# Shaping a minibinder against an McjB domain protein

The target is the microcin J25-processing protein McjB C-terminal domain-containing protein from Actinomycetes.

Target sequence: MKARATALVKPAGNTFSGLPAAFSVLVAKVLGRQSPHRIRRVLTAVSRGARPATLAEAEAAHRAVLGSSVMMAGDGCLPRSIAVALLCRLRGRWPTWHVGAQIHPFRAHSWVVAEGVAVGETGDMSRWKSLITVGSQGDPR

Starting binder: MSEEEKLYLKSKKAYKRVAKFLENGPDPDSDSDEEWDFFTDGALFLLQNLSDEEMEALEKRVKKEDQ

Co-folded model of the target and the binder:
């Protein structure tokens, strides 16, 4: 009588997609500690020349970032949103990166948008006003 | 002045500037690019330095002081 494992429990995150995601998260955590002005300038520069991310591409990047072992439970939305944008950039794409706020109650938040959808957000985003937007620049013409 | 008091004063300034922007929107006749950058950078500063709970406490404290 033989016992056979007919299925393996797959680990969270794909090991091949995990290396670019881990790199993106590490860079995002470092960048997220920089001055607000420097963050905006760097992301604006990095986004140049990238084509807009599709929703599927941005969602895949979001899952890969969340699944990365470098992303810790205490890491907030800022390193997460930056990492998603950077991972999309490594893949030749750029989602629109946002920082915004609401009042009553006061909150600040950072997220990405692809095809008009706030990726990985479950709440009503209509309360949020975007204050910083870094989108794909497209052709300068 | 303690480090906590310095953080509070910077956060209060950022909160007030962001709240003004949320209520009034951008003003294209604004006095300078530095004022515009301060409105937008204030939200990012708060996001870098405060948790959600601390942002709520900040708002409550500032409103109490303004009564």
């Amino acid at each position: 009588m033989k016992a056979r494992a007919t299925a393996l429990v797959k680990p969270a995150g794909n090991t091949f997609s995990g290396l670019p995601a881990a790199f993106s998260v590490l860079v995002a955590k470092v960048l997220g500690r920089q001055s607000p002005h420097r963050i905006r300038r760097v992301l604006t520069a990095v986004s140049r020349g990238a084509r807009p991310a599709t929703l599927a591409e941005a969602e895949a990047a979001h899952r890969a970032v969340l699944g990365s072992s470098v992303m810790m439970a205490g890491d907030g939305c800022l390193p997460r949103s930056i990492a998603v944008a950077l991972l999309c950039r490594l893949r030749g794409r750029w989602p629109t990166w946002h920082v915004g706020a609401q009042i009553h109650p006061f909150r600040a938040h950072s997220w990405v948008v692809a095809e008009g959808v706030a990726v990985g957000e479950t709440g009503d985003m209509s309360r949020w006003k975007s204050l910083i937007t870094v989108g794909s620049q497209g052709d300068p013409r | 002045m303690s480090e906590e008091e310095k953080l509070y004063l910077k956060s209060k300034k950022a909160y007030k500037r962001v709240a003004k922007f949320l209520e009034n929107g951008p003003d294209p006749d604004s006095d300078s690019d530095e004022e515009w950058d301060f409105f937008t950078d204030g939200a990012l500063f708060l996001l870098q330095n405060l948790s959600d709970e601390e942002m709520e406490a900040l708002e409550k404290r500032v409103k109490k002081e303004d009564q």

All structures and binding changes here are computed by a model that predicts and rates each variant's interface; none is measured.

## The binder's first and third helices

Q: Is Ser11Leu a predicted upgrade on the starting binder?

A: No, more of a sidegrade. Neither side chain at this helix 1 position keeps steady contact with the target, so leucine probably has nothing to grip. The starting binder remains the parent, the best design so far, on which each new variant is built.

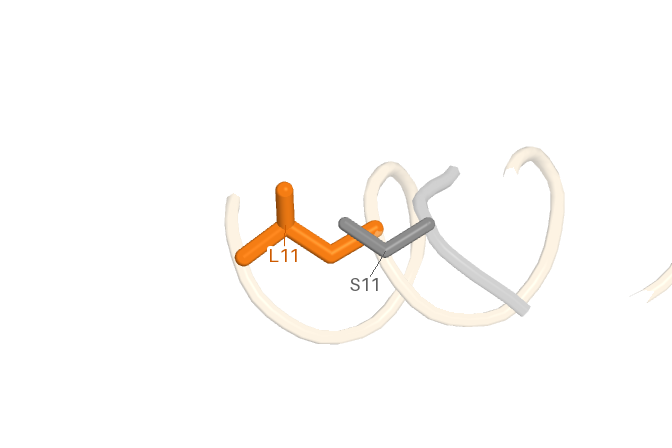
Ser11Leu, with the old side chain gray and the new one orange; target residues, blue in close-ups, are too distant to appear here. Here and below, any dashes link polar atoms that lie close in one sampled model; the text goes by what most predictions agree on, which may be fewer bonds.

Q: Is the Tyr15Val variant expected to bind less or more avidly than the parent?

A: Far less avidly in the model, so tyrosine stays. Tyr15, in helix 1, rests against target Phe106, while the variant cannot be placed reliably on the target. Short, branched valine is probably a poor substitute for a broad aromatic ring.

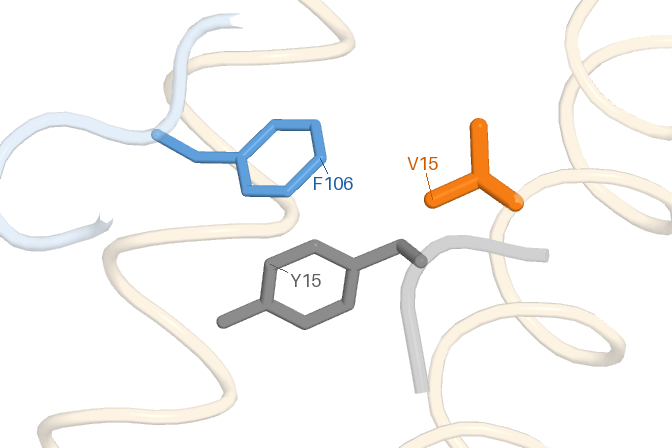
Tyr15Val beside target Phe106, with the variant overlaid on the parent's pose.

Q: Does the Glu56Ser variant outperform the parent at predicted binding?

A: No, they perform alike, and the parent stays. Glu56, in helix 3, lies against target Pro105 and Arg107 and forms a salt bridge with the arginine. Serine keeps only a hydrogen bond to Arg107, which suggests the salt bridge is dispensable.

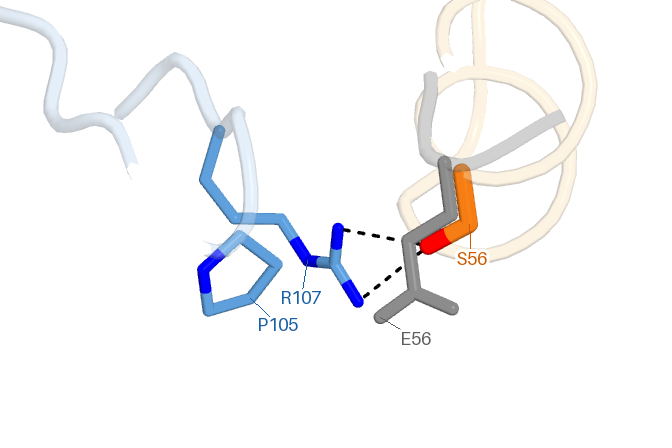
Glu56Ser with target Pro105 and Arg107.

Q: Quick question: does Phe21Ala+Ala43Gly improve predicted binding?

A: No, it falls sharply, and both are dropped. In helix 1, Phe21 covers target Lys129 and Leu131; in helix 2, Ala43 grazes target Val99, Ala108 and Leu131. The variant has no dependable bound arrangement. Losing the ring may leave a gap and glycine may loosen its helix, but their effects cannot be separated.

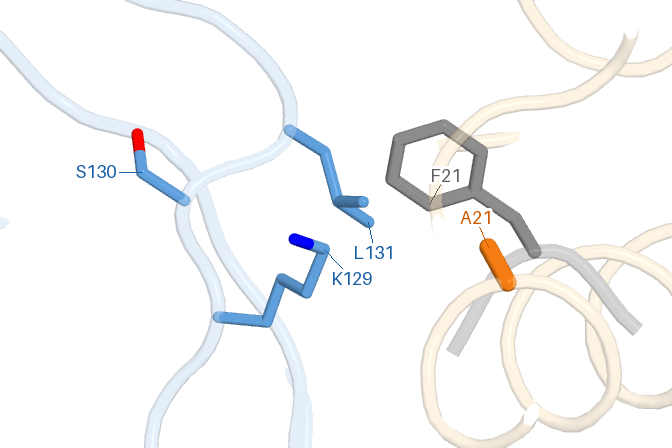
Phe21Ala overlaid on the parent's pose, near target Lys129, Ser130 and Leu131.

Q: Is Glu56Lys+Glu59Met an upgrade in the model?

A: No, a large downgrade, and the parent stays. These helix 3 glutamates hold neighbouring sites: Glu56 pairs with target Arg107, while Glu59 touches target Phe106 and hydrogen-bonds to its backbone. The variant's placement is uncertain. Since serine is tolerated at 56, repulsion between lysine and Arg107, or the loss of Glu59's hydrogen bond, seems a likelier cause than the missing salt bridge.

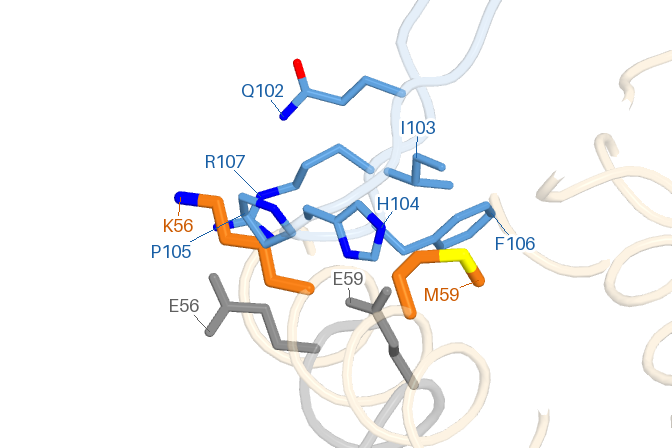
Glu56Lys+Glu59Met overlaid on the parent's pose, along target Gln102 through Arg107.

## The binder's central helix

Q: Would you expect the Thr40Gln+Leu47Ala variant to bind less or more avidly than the parent?

A: More avidly, by prediction, and it becomes the parent. Both positions lie in helix 2. Thr40 touches target Leu131 and Ile132; the longer glutamine keeps Ile132 and hydrogen-bonds to target Arg40 and the Leu131 backbone. Ala47 retains target Ala108 and His109 but gives up Leu78, Val99 and Ser110. Nearby, binder Leu44 gains target Trp97, and binder Gln48 gains Leu78. The new hydrogen bonds plausibly help, though neither replacement is tested alone.

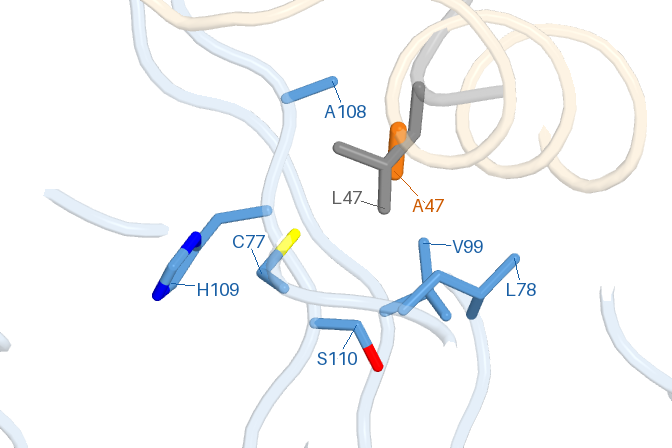
Leu47Ala among target Leu78, Val99, Ala108, His109 and Ser110.

Q: Does the Leu44Ala variant outperform the parent at modelled binding?

A: No, it underperforms badly, so leucine stays. From the middle of helix 2, Leu44 reaches target Pro36, Ile39, Arg40, Leu78, Trp97, Val99 and Ile132. Alanine reaches only Pro36, probably leaving this largely hydrophobic pocket unfilled.

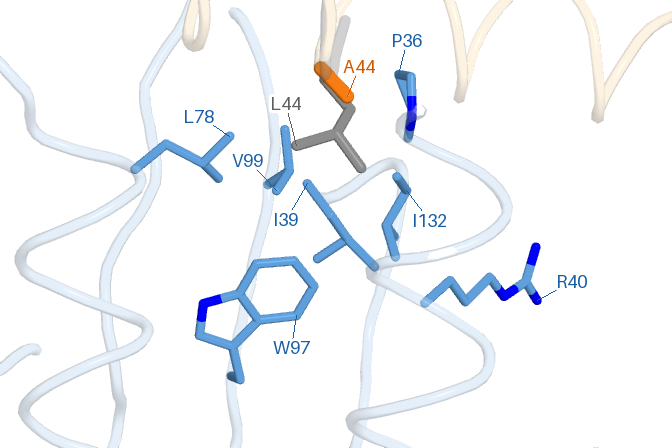
Leu44Ala among target Pro36, Ile39, Leu78, Trp97, Val99 and Ile132.

Q: Quick question: does Leu46Lys make predicted binding better?

A: No, it becomes much worse, and leucine stays. Leu46, in helix 2, leans on target Phe106, as binder Tyr15 does. With lysine, the model settles on no trustworthy complex. A charge is probably unwelcome in the nonpolar surroundings of that ring.

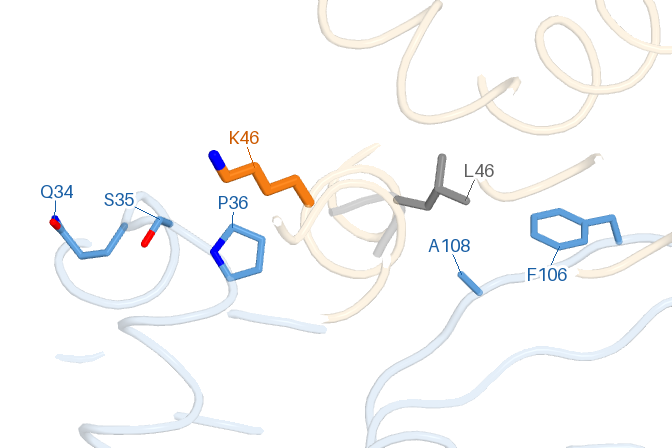
Leu46Lys overlaid on the parent's pose, with target residues including Phe106 and Ala108.

Q: Is Asp41Gln a predicted upgrade?

A: No, a downgrade, so aspartate stays. Asp41, in helix 2, touches target Pro36 and forms a salt bridge with target Arg40. Neutral glutamine touches target Pro36 and His37 without the bridge, and binder Leu44 loses target Trp97. Letting go of Arg40 may account for part of the decline.

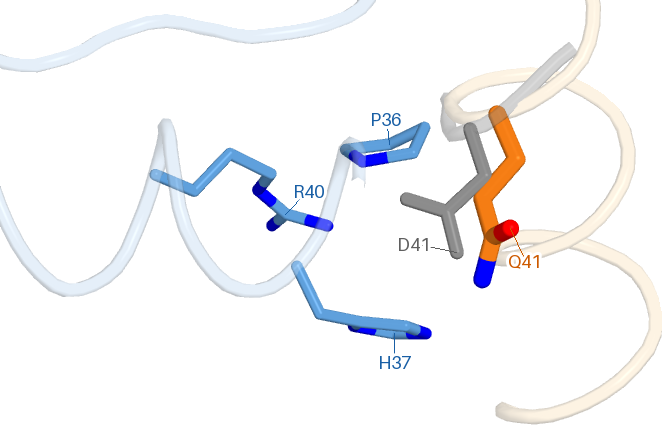
Asp41Gln with target Pro36, His37 and Arg40.

Q: May I ask whether the Phe39Ile variant is predicted to bind less or more avidly than the parent?

A: Far more avidly in the model, making it the new parent. Both side chains at this helix 2 position only brush target Leu131, and binder Gln40 gains packing against target Arg40. These small contact changes do not explain so large a gain.

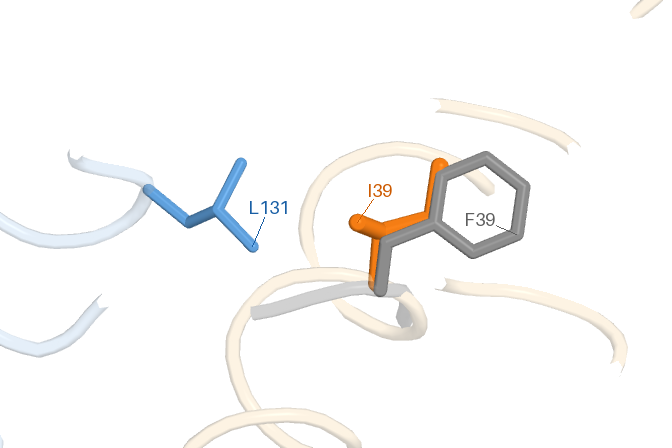
Phe39Ile near target Leu131.

Q: Does the Glu23Ser+Gln48Glu variant outperform the parent at computed binding?

A: No, it underperforms by a wide margin, and neither is kept. Binder Glu23 lies against target Ile103 and hydrogen-bonds to His104, whereas serine merely skims Ile103. Binder Gln48 hydrogen-bonds to the backbone of target Gly32 and Gln34; glutamate loses both bonds, probably because it lacks the amide's donor group, but still touches target Leu78. Either replacement could be responsible.

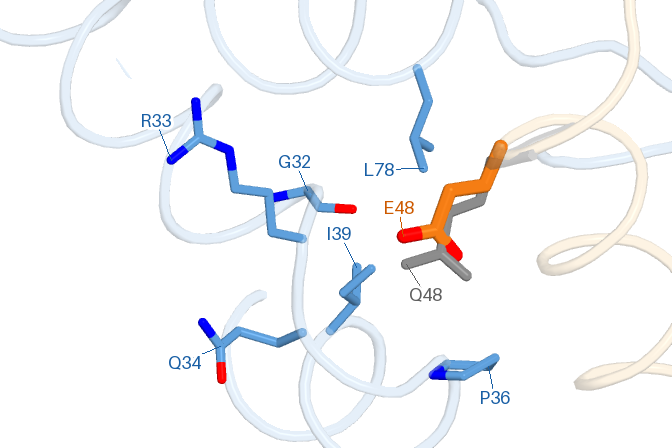
Gln48Glu with target Gly32, Arg33, Gln34 and Leu78.

## The binder's loop and polar contacts

Q: Quick question: does Pro26Gly+Asp31Val raise predicted binding?

A: Yes, it goes up, and the pair is carried forward. Neither original loop residue holds the target steadily. Gly26 makes a backbone hydrogen bond to target Lys129, and Val31 lightly meets target Arg141. Glycine's flexibility may let the loop approach, but the gain belongs to the pair.

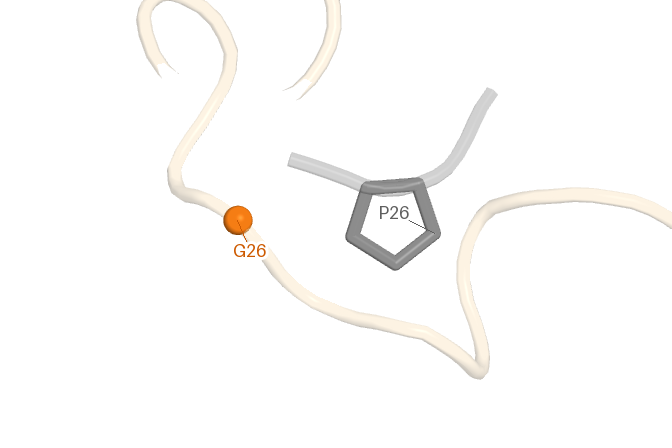
Pro26Gly, with the old binder overlaid on the new pose and no target residue near enough to draw.

Q: Is Gln40Trp+Ala47Met an upgrade, as modelled?

A: No, a downgrade, and the parent stays. Trp40 spreads over target Pro36, His37, Arg40, Leu131 and Ile132 but loses glutamine's hydrogen bonds. Met47 adds target Cys77, Val99 and Ser110. Binder Asp37 and Asp41 both lose their salt bridges to target Arg40, although Asp41 gains a hydrogen bond to His37. The extra packing apparently fails to repay the disrupted polar network.

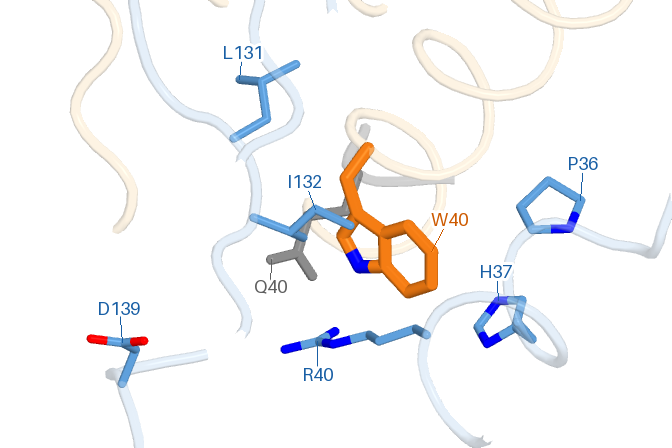
Gln40Trp with target Pro36, His37, Arg40, Leu131 and Ile132.

Q: Is the Asp41His+Gln48Asn variant expected to bind less or more avidly than the parent?

A: About equally avidly, by prediction, so the parent stays. His41 hydrogen-bonds to target His37 and Arg40, while the salt bridges from binder positions 37 and 41 disappear. The shorter Asn48 keeps the backbone bond to target Gly32 and contact with Leu78, but loses the bond to Gln34. New hydrogen bonds may offset those losses.

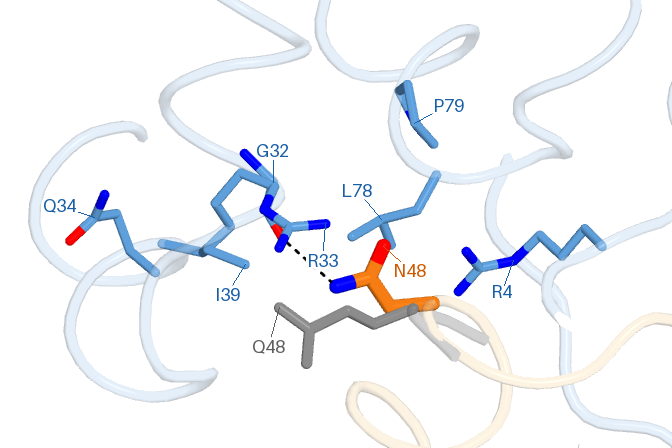
Gln48Asn with target Gly32, Gln34 and Leu78.

## Around target Phe106 and Ala108

Q: Does the Ala43Phe+Glu56Gly variant outperform the parent at predicted binding?

A: No, it underperforms severely and is set aside. Where binder Ala43 hardly reaches the target, phenylalanine presses on target Val99, Gly100, Ala101, Ala108 and Leu131. Position 56 makes only faint contact before and after. Binder Val18 and Ala19 lose target Phe106, and binder Glu23 loses its bond to target His104. The ring may wedge helix 1 away, or glycine may weaken helix 3.

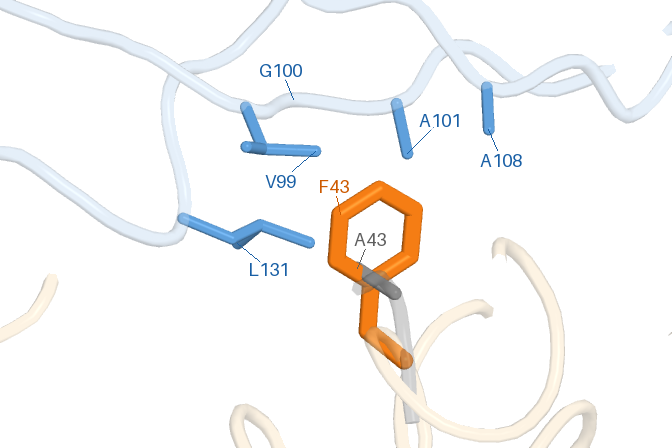
Ala43Phe among target Val99, Gly100, Ala101, Ala108 and Leu131.

Q: Quick question: does Tyr15Val+Trp36Asp improve modelled binding?

A: No, it drops steeply, and neither is kept. Val15 still touches target Phe106, but Asp36, in helix 2, loses tryptophan's hold on target Leu131 and Arg141. Helix 1 seems to slide, with binder Lys12 and Lys16 meeting Phe106 in place of Val18 and Ala19. Tyr15Val alone is very damaging in the starting binder, so the share owed to Trp36Asp is unclear.

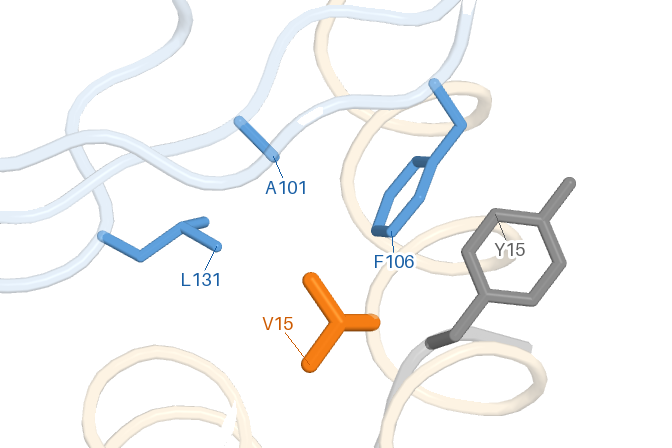
Tyr15Val near target Ala101, Phe106 and Leu131, with the old binder overlaid on the new pose.

Q: Is Met55Glu a predicted upgrade?

A: No, a major downgrade, so methionine stays. Met55, in helix 3, lies against target Arg107 and Ala108. Glutamate keeps Arg107 and hydrogen-bonds to the Ala108 backbone. However, binder Tyr8 and Ser11 now meet target Phe106, binder Val18 and Ala19 leave it, and binder Phe21 loses target Leu131. A charge here may favor a shifted, poorer fit.

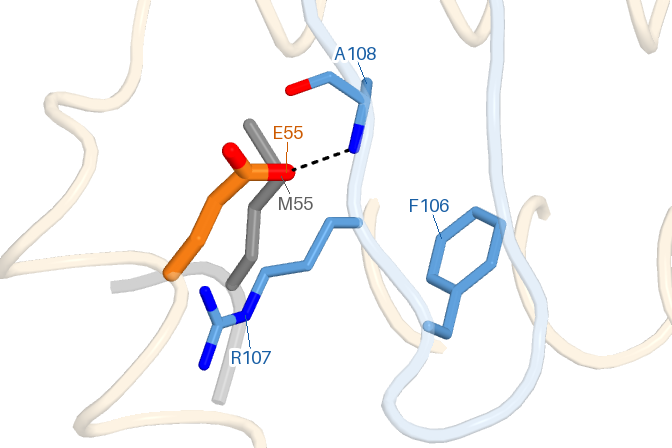
Met55Glu with target Phe106, Arg107 and Ala108.

## The whole interface

The best design carries Pro26Gly+Asp31Val+Phe39Ile+Thr40Gln+Leu47Ala. Its predicted binding is far better than the starting binder's, and its interface is modelled with confidence.

Best binder: MSEEEKLYLKSKKAYKRVAKFLENGGDPDSVSDEEWDFIQDGALFLAQNLSDEEMEALEKRVKKEDQ

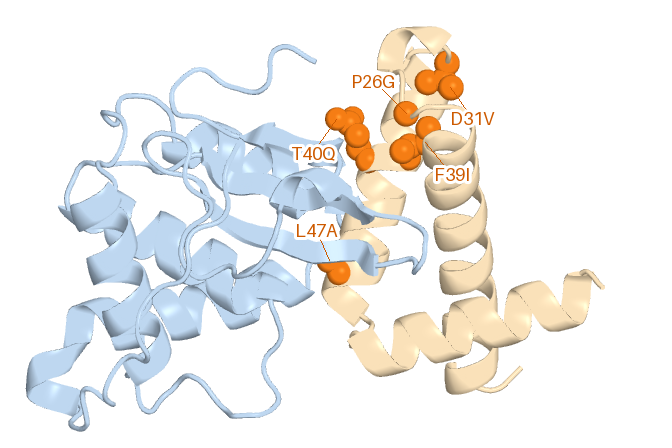
The final complex, with the target pale blue, the binder pale orange and side chains that differ from the start as orange spheres.

The predictions favor a hydrophobic core. Binder Leu44 fills the pocket around target Leu78, Trp97 and Val99. Aromatic Tyr15 and nonpolar Leu46 meet target Phe106, and uncharged Met55 sits by target Arg107 and Ala108. Binder Phe21 and Trp36 cover target Leu131, though the evidence for them comes from paired replacements.

Around that core, the predictions favor polar side chains with partners: binder Gln40 and Asp41 at target Arg40, an amide at 48 facing the target backbone, and possibly Glu23 and Glu59. They prefer isoleucine to phenylalanine at binder position 39, for unclear reasons, while Gln40 with Ala47 and Gly26 with Val31 are supported as pairs. Binder positions 11 and 56 tolerate leucine and serine, respectively.

They disfavor shrinking binder Tyr15 or Leu44, or introducing charge with Leu46Lys or Met55Glu. Variants with added bulk at 40 and 47, or at 43, also fare worse, suggesting that extra contact is worth little when it disturbs the surrounding fit.